Side-chain replacements in a minibinder against ImmR

The target is the HTH-type transcriptional regulator ImmR from Oceanobacillus.

Target sequence: MKILSQRLREAREKAGLKQIEASKLLGISNGTLSGYEREYRDPDTDTLHKMANLYGVSVDWLLGKSMSPSTKDTSRPEPMSEQDTLMFRNWKRMTEDEKEEALNVIQYILYRKKTNNGNANQND

Starting binder: SNMTREEQIKWLKMRAAVLEMMLGNAEAKIKKRGTAAPPELREFAEELRQRIKRTKARIAELEQ

Predicted structure:
Amino acid sequence: MKILSQRLREAREKAGLKQIEASKLLGISNGTLSGYEREYRDPDTDTLHKMANLYGVSVDWLLGKSMSPSTKDTSRPEPMSEQDTLMFRNWKRMTEDEKEEALNVIQYILYRKKTNNGNANQND
Amino acid sequence: SNMTREEQIKWLKMRAAVLEMMLGNAEAKIKKRGTAAPPELREFAEELRQRIKRTKARIAELEQ
């Protein structure tokens, strides 16, 4: 993902860390970190959280889901909440069939997790 | 097996619960922002209210 690789490099540089220093602190090879920053591969979720913590940024910002890199009080709610506006506009653009399907998927996932019947399915 | 009336009611009650959770989140955001809340957020909340109303009406029909 292009935004992720760009923001990983940007965050590392703003943290004042060379690739070799960051890779040592993350417990990965320099080649692996270089691959993430050049978009050759994506980090898994655990590695992504470690990178976010090391660099002092949020995972949401790294993934392009937030305008602010901060995980702290500097990420106070925006007056207009551009992310919220985009979410609700995307929902509005969906057809009724697409909205129904989205709700079905949410229910199915929650049904599996809560699982009066999902536990029975798991016994297989 | 095919969904029974009782299974349909359970599924619809779960739908209503999901919609109510989504509505509660939207209403909390509207309260925090007051007049600064984006119009899209208020439109979304109203759509959720209508979907909840329809879902509950369907449950009531099935429970008759």
């Amino acid at each position: 993902m292009k935004i992720l690789s760009q923001r990983l490099r940007e965050a590392r540089e703003k943290a004042g860390l060379k690739q070799i220093e960051a890779s040592k602190l993350l417990g990965i090879s320099n080649g692996t970190l270089s691959g993430y920053e050049r978009e050759y591969r994506d980090p898994d979720t655990d590695t992504l959280h470690k990178m976010a913590n090391l660099y002092g940024v949020s995972v949401d910002w790294l993934l392009g889901k937030s305008m602010s890199p901060s995980t702290k009080d500097t990420s106070r709610p925006e007056p207009m909440s551009e992310q919220d506006t985009l979410m609700f506009r995307n929902w509005k653009r969906m057809t009724e069939d697409e909205k129904e399907e989205a709700l079905n998927v949410i229910q199915y996932i929650l049904y599996r997790k809560k699982t009066n019947n999902g536990n029975a399915n798991q016994n297989d | 097996s095919n969904m029974t009336r009782e299974e349909q009611i359970k599924w619809l009650k779960m739908r209503a619960a999901v919609l109510e959770m989504m509505l509660g989140n939207a209403e909390a955001k509207i309260k925090k922002r007051g007049t600064a809340a984006p119009p899209e957020l208020r439109e979304f909340a109203e759509e959720l209210r209508q979907r909840i109303k329809r879902t509950k009406a369907r449950i009531a029909e099935l429970e008759q």

All structures and outcomes here are computed from models of the interface, not measured.

Round 1 applies V18->R + E47->Y to the starting binder and is predicted to impair binding severely. Originally, V18 on the binder's first helix rests against target I106 and Q107, while E47 on its second helix hydrogen-bonds to target W91 and forms a salt bridge with K99. The variant cannot be placed reliably, and the effects of the two replacements cannot be separated.

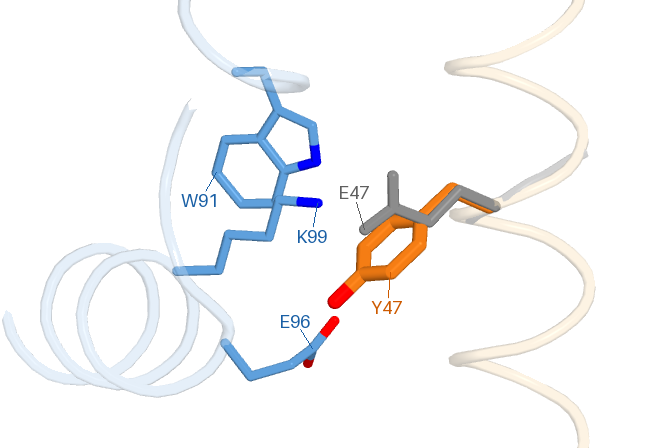
E47->Y overlaid on the earlier pose near target W91, E96 and K99, with the old side chain gray, the new one orange and target residues blue. Here and below, any dashes link polar atoms that lie close in one sampled model; the text goes by what most predictions agree on, which may be fewer bonds.

In round 2, E47->Q alone gives a poorer predicted binder, again with an uncertain position on the target. Glutamine has about the size of glutamate and can still hydrogen-bond, so the result suggests that the negative charge facing target K99 matters, despite the acidic target E96 nearby.

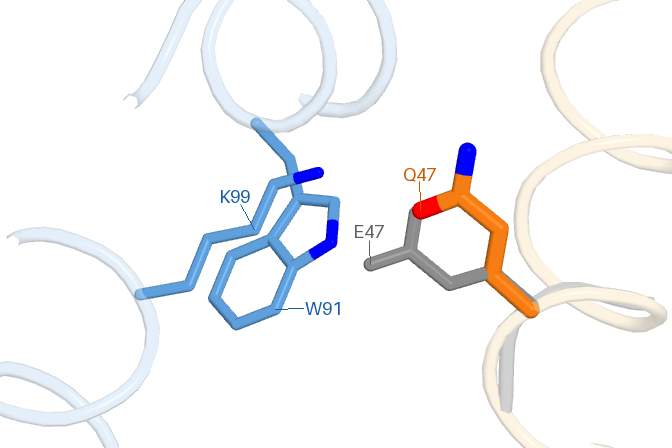
E47->Q overlaid on the earlier pose, with target W91 and K99.

Round 3, F44->S, is expected to reduce affinity sharply. F44 on the binder's second helix lies against the aromatic target residues F88 and W91. No dependable pose emerges with serine, which is probably too small and polar to cover those rings.

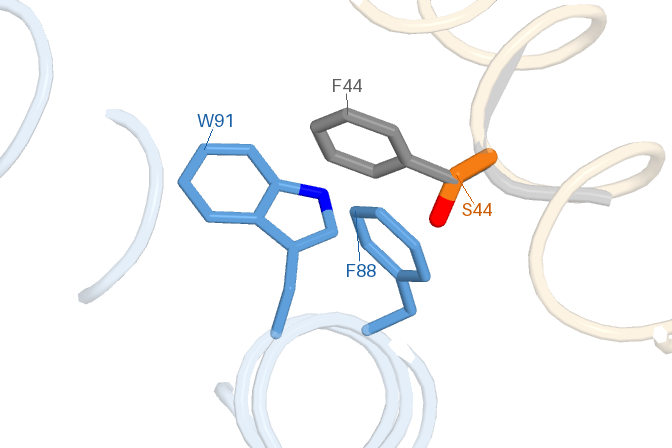
F44->S overlaid on the earlier pose, with target F88 and W91.

Round 4, M14->Q, is predicted to improve binding greatly. Glutamine keeps this first-helix position against target Q107 and Y111, and its amide adds a hydrogen bond to Q107. The binder also shifts, bringing its M21 onto target L110 and its P38 onto target F88, so both the polar pairing and the new fit may contribute. This variant becomes the best design so far.

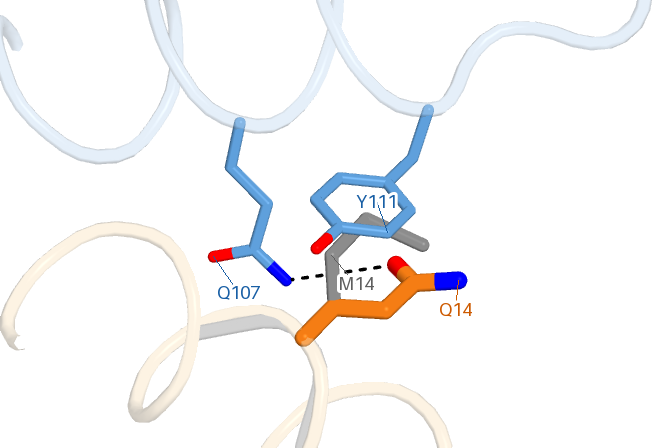
M14->Q beside target Q107 and Y111, with the old binder overlaid on the new pose.

In round 5, E43->Y leaves predicted binding essentially unchanged. On the second helix, a salt bridge to target K92 gives way to tyrosine packing against the same lysine. As the pose shifts, new contacts include binder R51 with target L103, while binder P38 leaves target F88. Gains and losses may cancel, and the binder keeps E43.

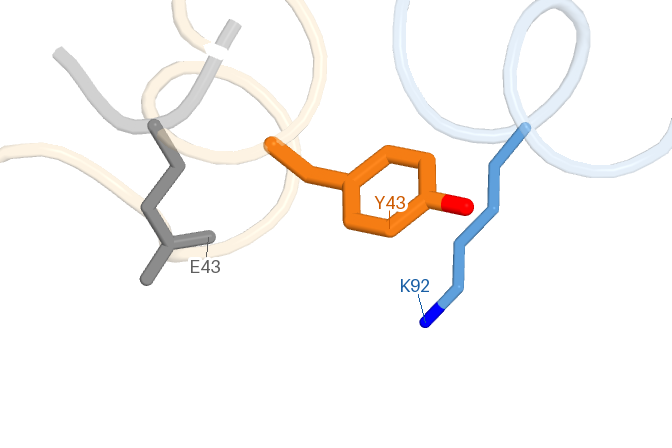
E43->Y beside target K92.

Round 6, R51->E, is predicted to destabilize the complex markedly. From the second helix, arginine forms a salt bridge with target E96 and lies against K99, whereas glutamate holds no lasting contact in the shifted pose. A negative charge here probably suits the acidic target residues E96 and E100 poorly.

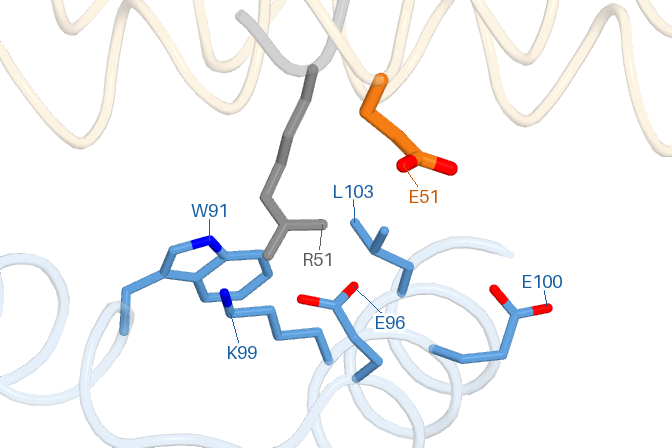
R51->E with target W91, E96, K99, E100 and L103.

Round 7 combines V18->L + R51->Y and underperforms the best design so far in silico. Leucine retains target I106 but loses Q107. Tyrosine lies against target W91, K99 and L103 and hydrogen-bonds to E100, but the salt bridge to E96 is gone. The pose shifts, separating binder M21 from target L110 and binder P38 and E40 from target F88. These losses may outweigh the ring's contacts, although neither replacement can be singled out.

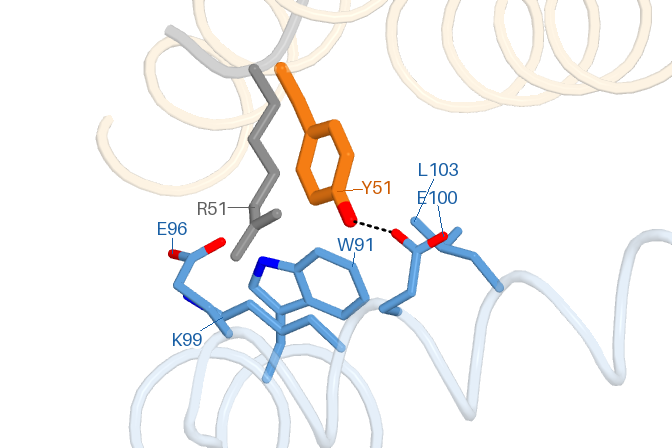
R51->Y with target W91, E96, K99, E100 and L103.

In round 8, L19->M has little effect on expected affinity and is not carried forward. Both hydrophobic side chains reach from the first helix to target L103, and they appear to serve equally well.

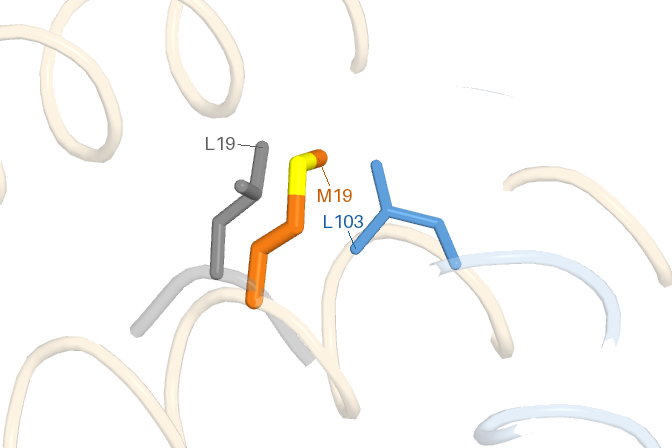
L19->M beside target L103.

Round 9, W11->Y, performs on a par with the best design so far in silico. Either ring, early in the first helix, rests on target Q107, and a backbone hydrogen bond with that residue persists. Tyrosine adds a hydrogen bond to target N104, perhaps offset by binder R33 losing its bond to the target E78 backbone and binder L41 leaving target M80. The binder keeps W11.

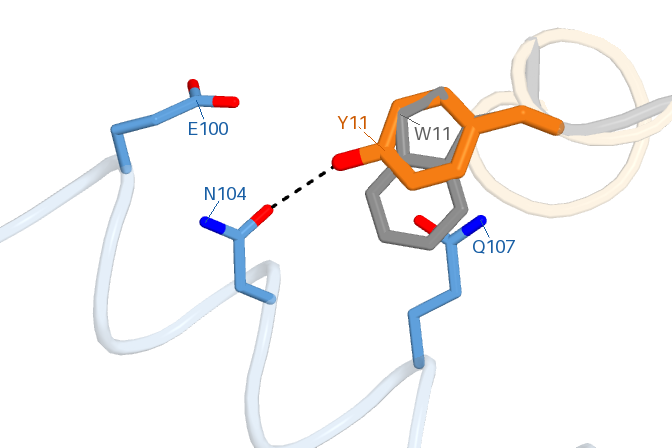
W11->Y near target E100, N104 and Q107, with the old binder overlaid on the new pose.

Round 10, F44->I + E47->M, yields a much poorer predicted binder with no reliable pose. The pair removes the ring facing target F88 and W91 and the carboxylate engaging target W91 and K99. Hydrophobic character alone seems insufficient to replace both, though each replacement's share is unknown.

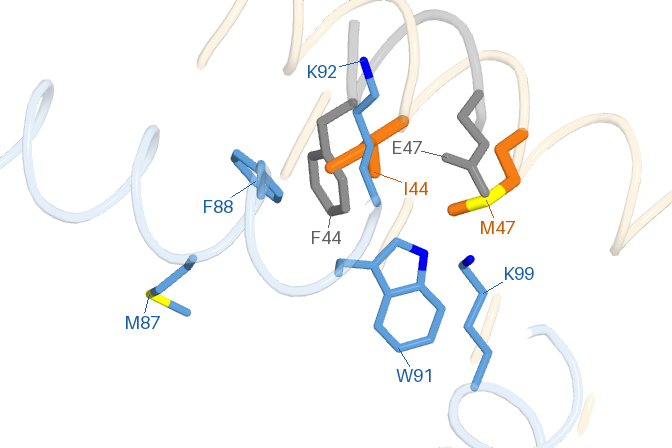
F44->I + E47->M with target M87, F88, W91, K92 and K99.

In round 11, R33->H is expected to enhance affinity and is carried forward. This position ends the first helix and faces a target loop. Histidine preserves the hydrogen bond to the target E78 backbone and the contact with M80, but lies against E78 instead of P77. The pose adjusts: binder K29 moves its packing from target D84 to F88, binder P38 leaves that ring, and binder E40 and E47 settle against target R89 and K99, respectively. The compact histidine may fit the loop better than the long arginine.

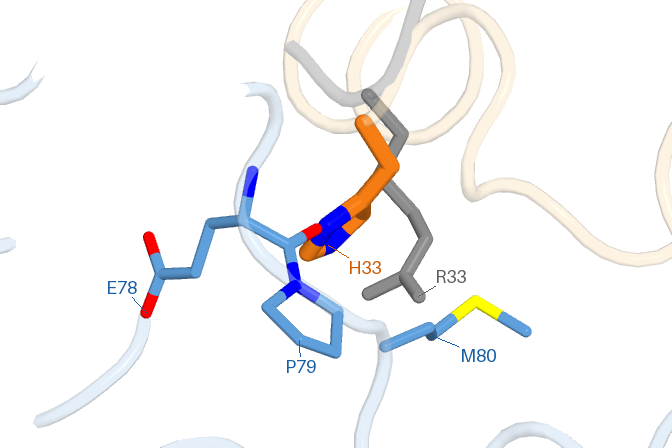
R33->H near target E78, P79 and M80, with the old binder overlaid on the new pose.

Round 12, L19->A + E47->L, is predicted to impair binding substantially. Neither new residue keeps a steady contact. Alanine is presumably too short to reach target L103, and leucine cannot supply the hydrogen bond to target W91 or the salt bridge to K99. The result agrees with round 2, but both replacements may contribute.

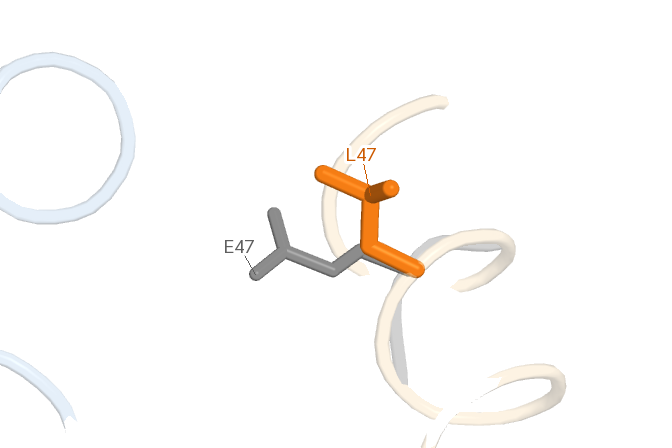
E47->L with the old binder overlaid on the new pose and no target residue near enough to draw.

With L19->F + L41->A, round 13 outperforms the best design so far in silico and replaces it. Phenylalanine maintains the contact with target L103, while alanine on the second helix keeps target F88 and releases M80. Binder M22 and A26 now meet target W91 and F88, respectively, and binder K29 returns from target F88 to D84, although binder E47 and R51 lose some packing. Enlarging one side chain and trimming another may seat the helices better, but neither effect is isolated.

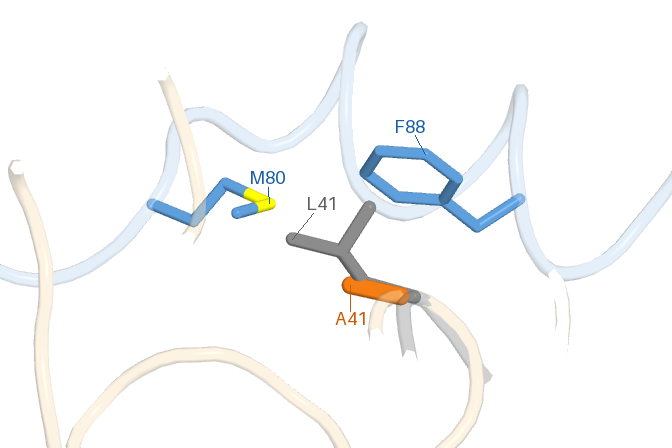
L41->A with target M80 and F88.

Round 14, R15->P, is predicted to destabilize the complex strongly. From the first helix, arginine forms a salt bridge with target E100, hydrogen-bonds to N104 and Q107, and lies along L103. Proline touches only target Q107, and neighboring binder Q14 loses its hold on that residue. Lacking a backbone amide hydrogen, proline may also distort the helix.

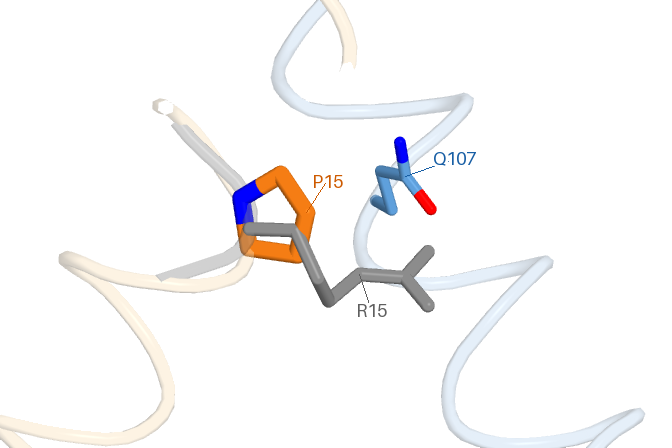
R15->P beside target Q107, with the old binder overlaid on the new pose.

In round 15, R15->K is expected to reduce affinity. Lysine retains the positive charge but only grazes target Q107, and packing elsewhere on target I106, W91 and M87 is lost. Charge alone thus appears insufficient, probably because arginine's longer reach and branched tip let it engage several polar partners at once.

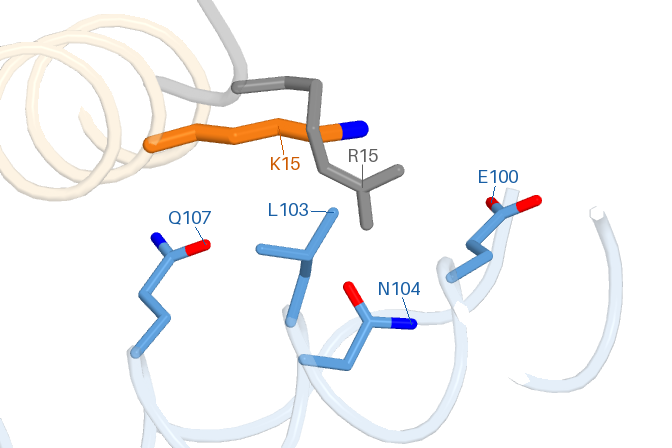
R15->K with target E100, L103, N104 and Q107.

Round 16, W11->H + P38->T, makes no appreciable difference to predicted binding and is not retained. Histidine keeps the backbone hydrogen bond with target Q107 and exchanges packing for another hydrogen bond. In the binder's loop, threonine keeps target M80 but loses T85. Binder A41 gains target M80 while binder F44 loses target M87, so the exchanges may balance.

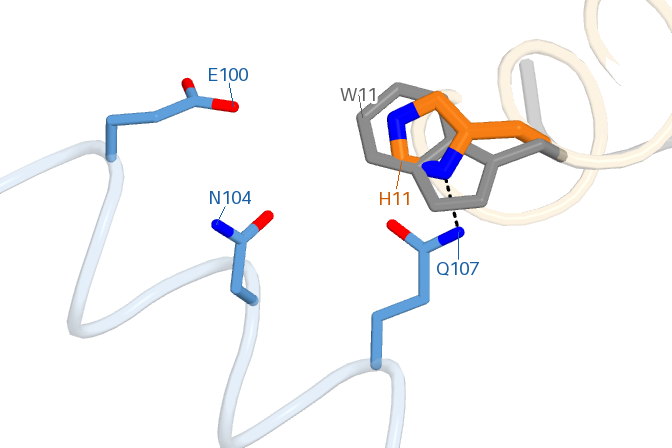
W11->H with target E100, N104 and Q107.

The best design overall comes from round 13. It carries M14->Q + L19->F + R33->H + L41->A and is a far better predicted binder than the start, with a confidently modelled interface.

Final binder: SNMTREEQIKWLKQRAAVFEMMLGNAEAKIKKHGTAAPPEAREFAEELRQRIKRTKARIAELEQ

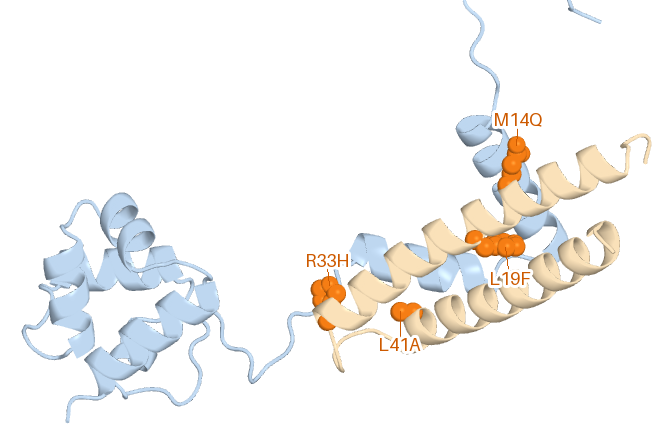
The final complex, with the target pale blue, the binder pale orange and side chains that differ from the start as orange spheres.

Against this target, the predictions favor hydrophobic packing bordered by specific polar pairs. On the binder's first helix, they favor arginine at 15 for target E100, N104 and Q107, glutamine at 14 for target Q107, a sizable hydrophobic residue at 19 for target L103, and histidine at 33 for the target loop around E78. On the second, they favor phenylalanine at 44 for target F88 and W91, glutamate at 47 for target W91 and K99, and arginine at 51 for target E96. Alanine at binder position 41 is supported only alongside F19, while positions 11, 38 and 43 tolerate the alternatives tried. The predictions argue against lysine or proline at binder position 15, removing the ring at 44, neutralizing 47 and reversing the charge at 51.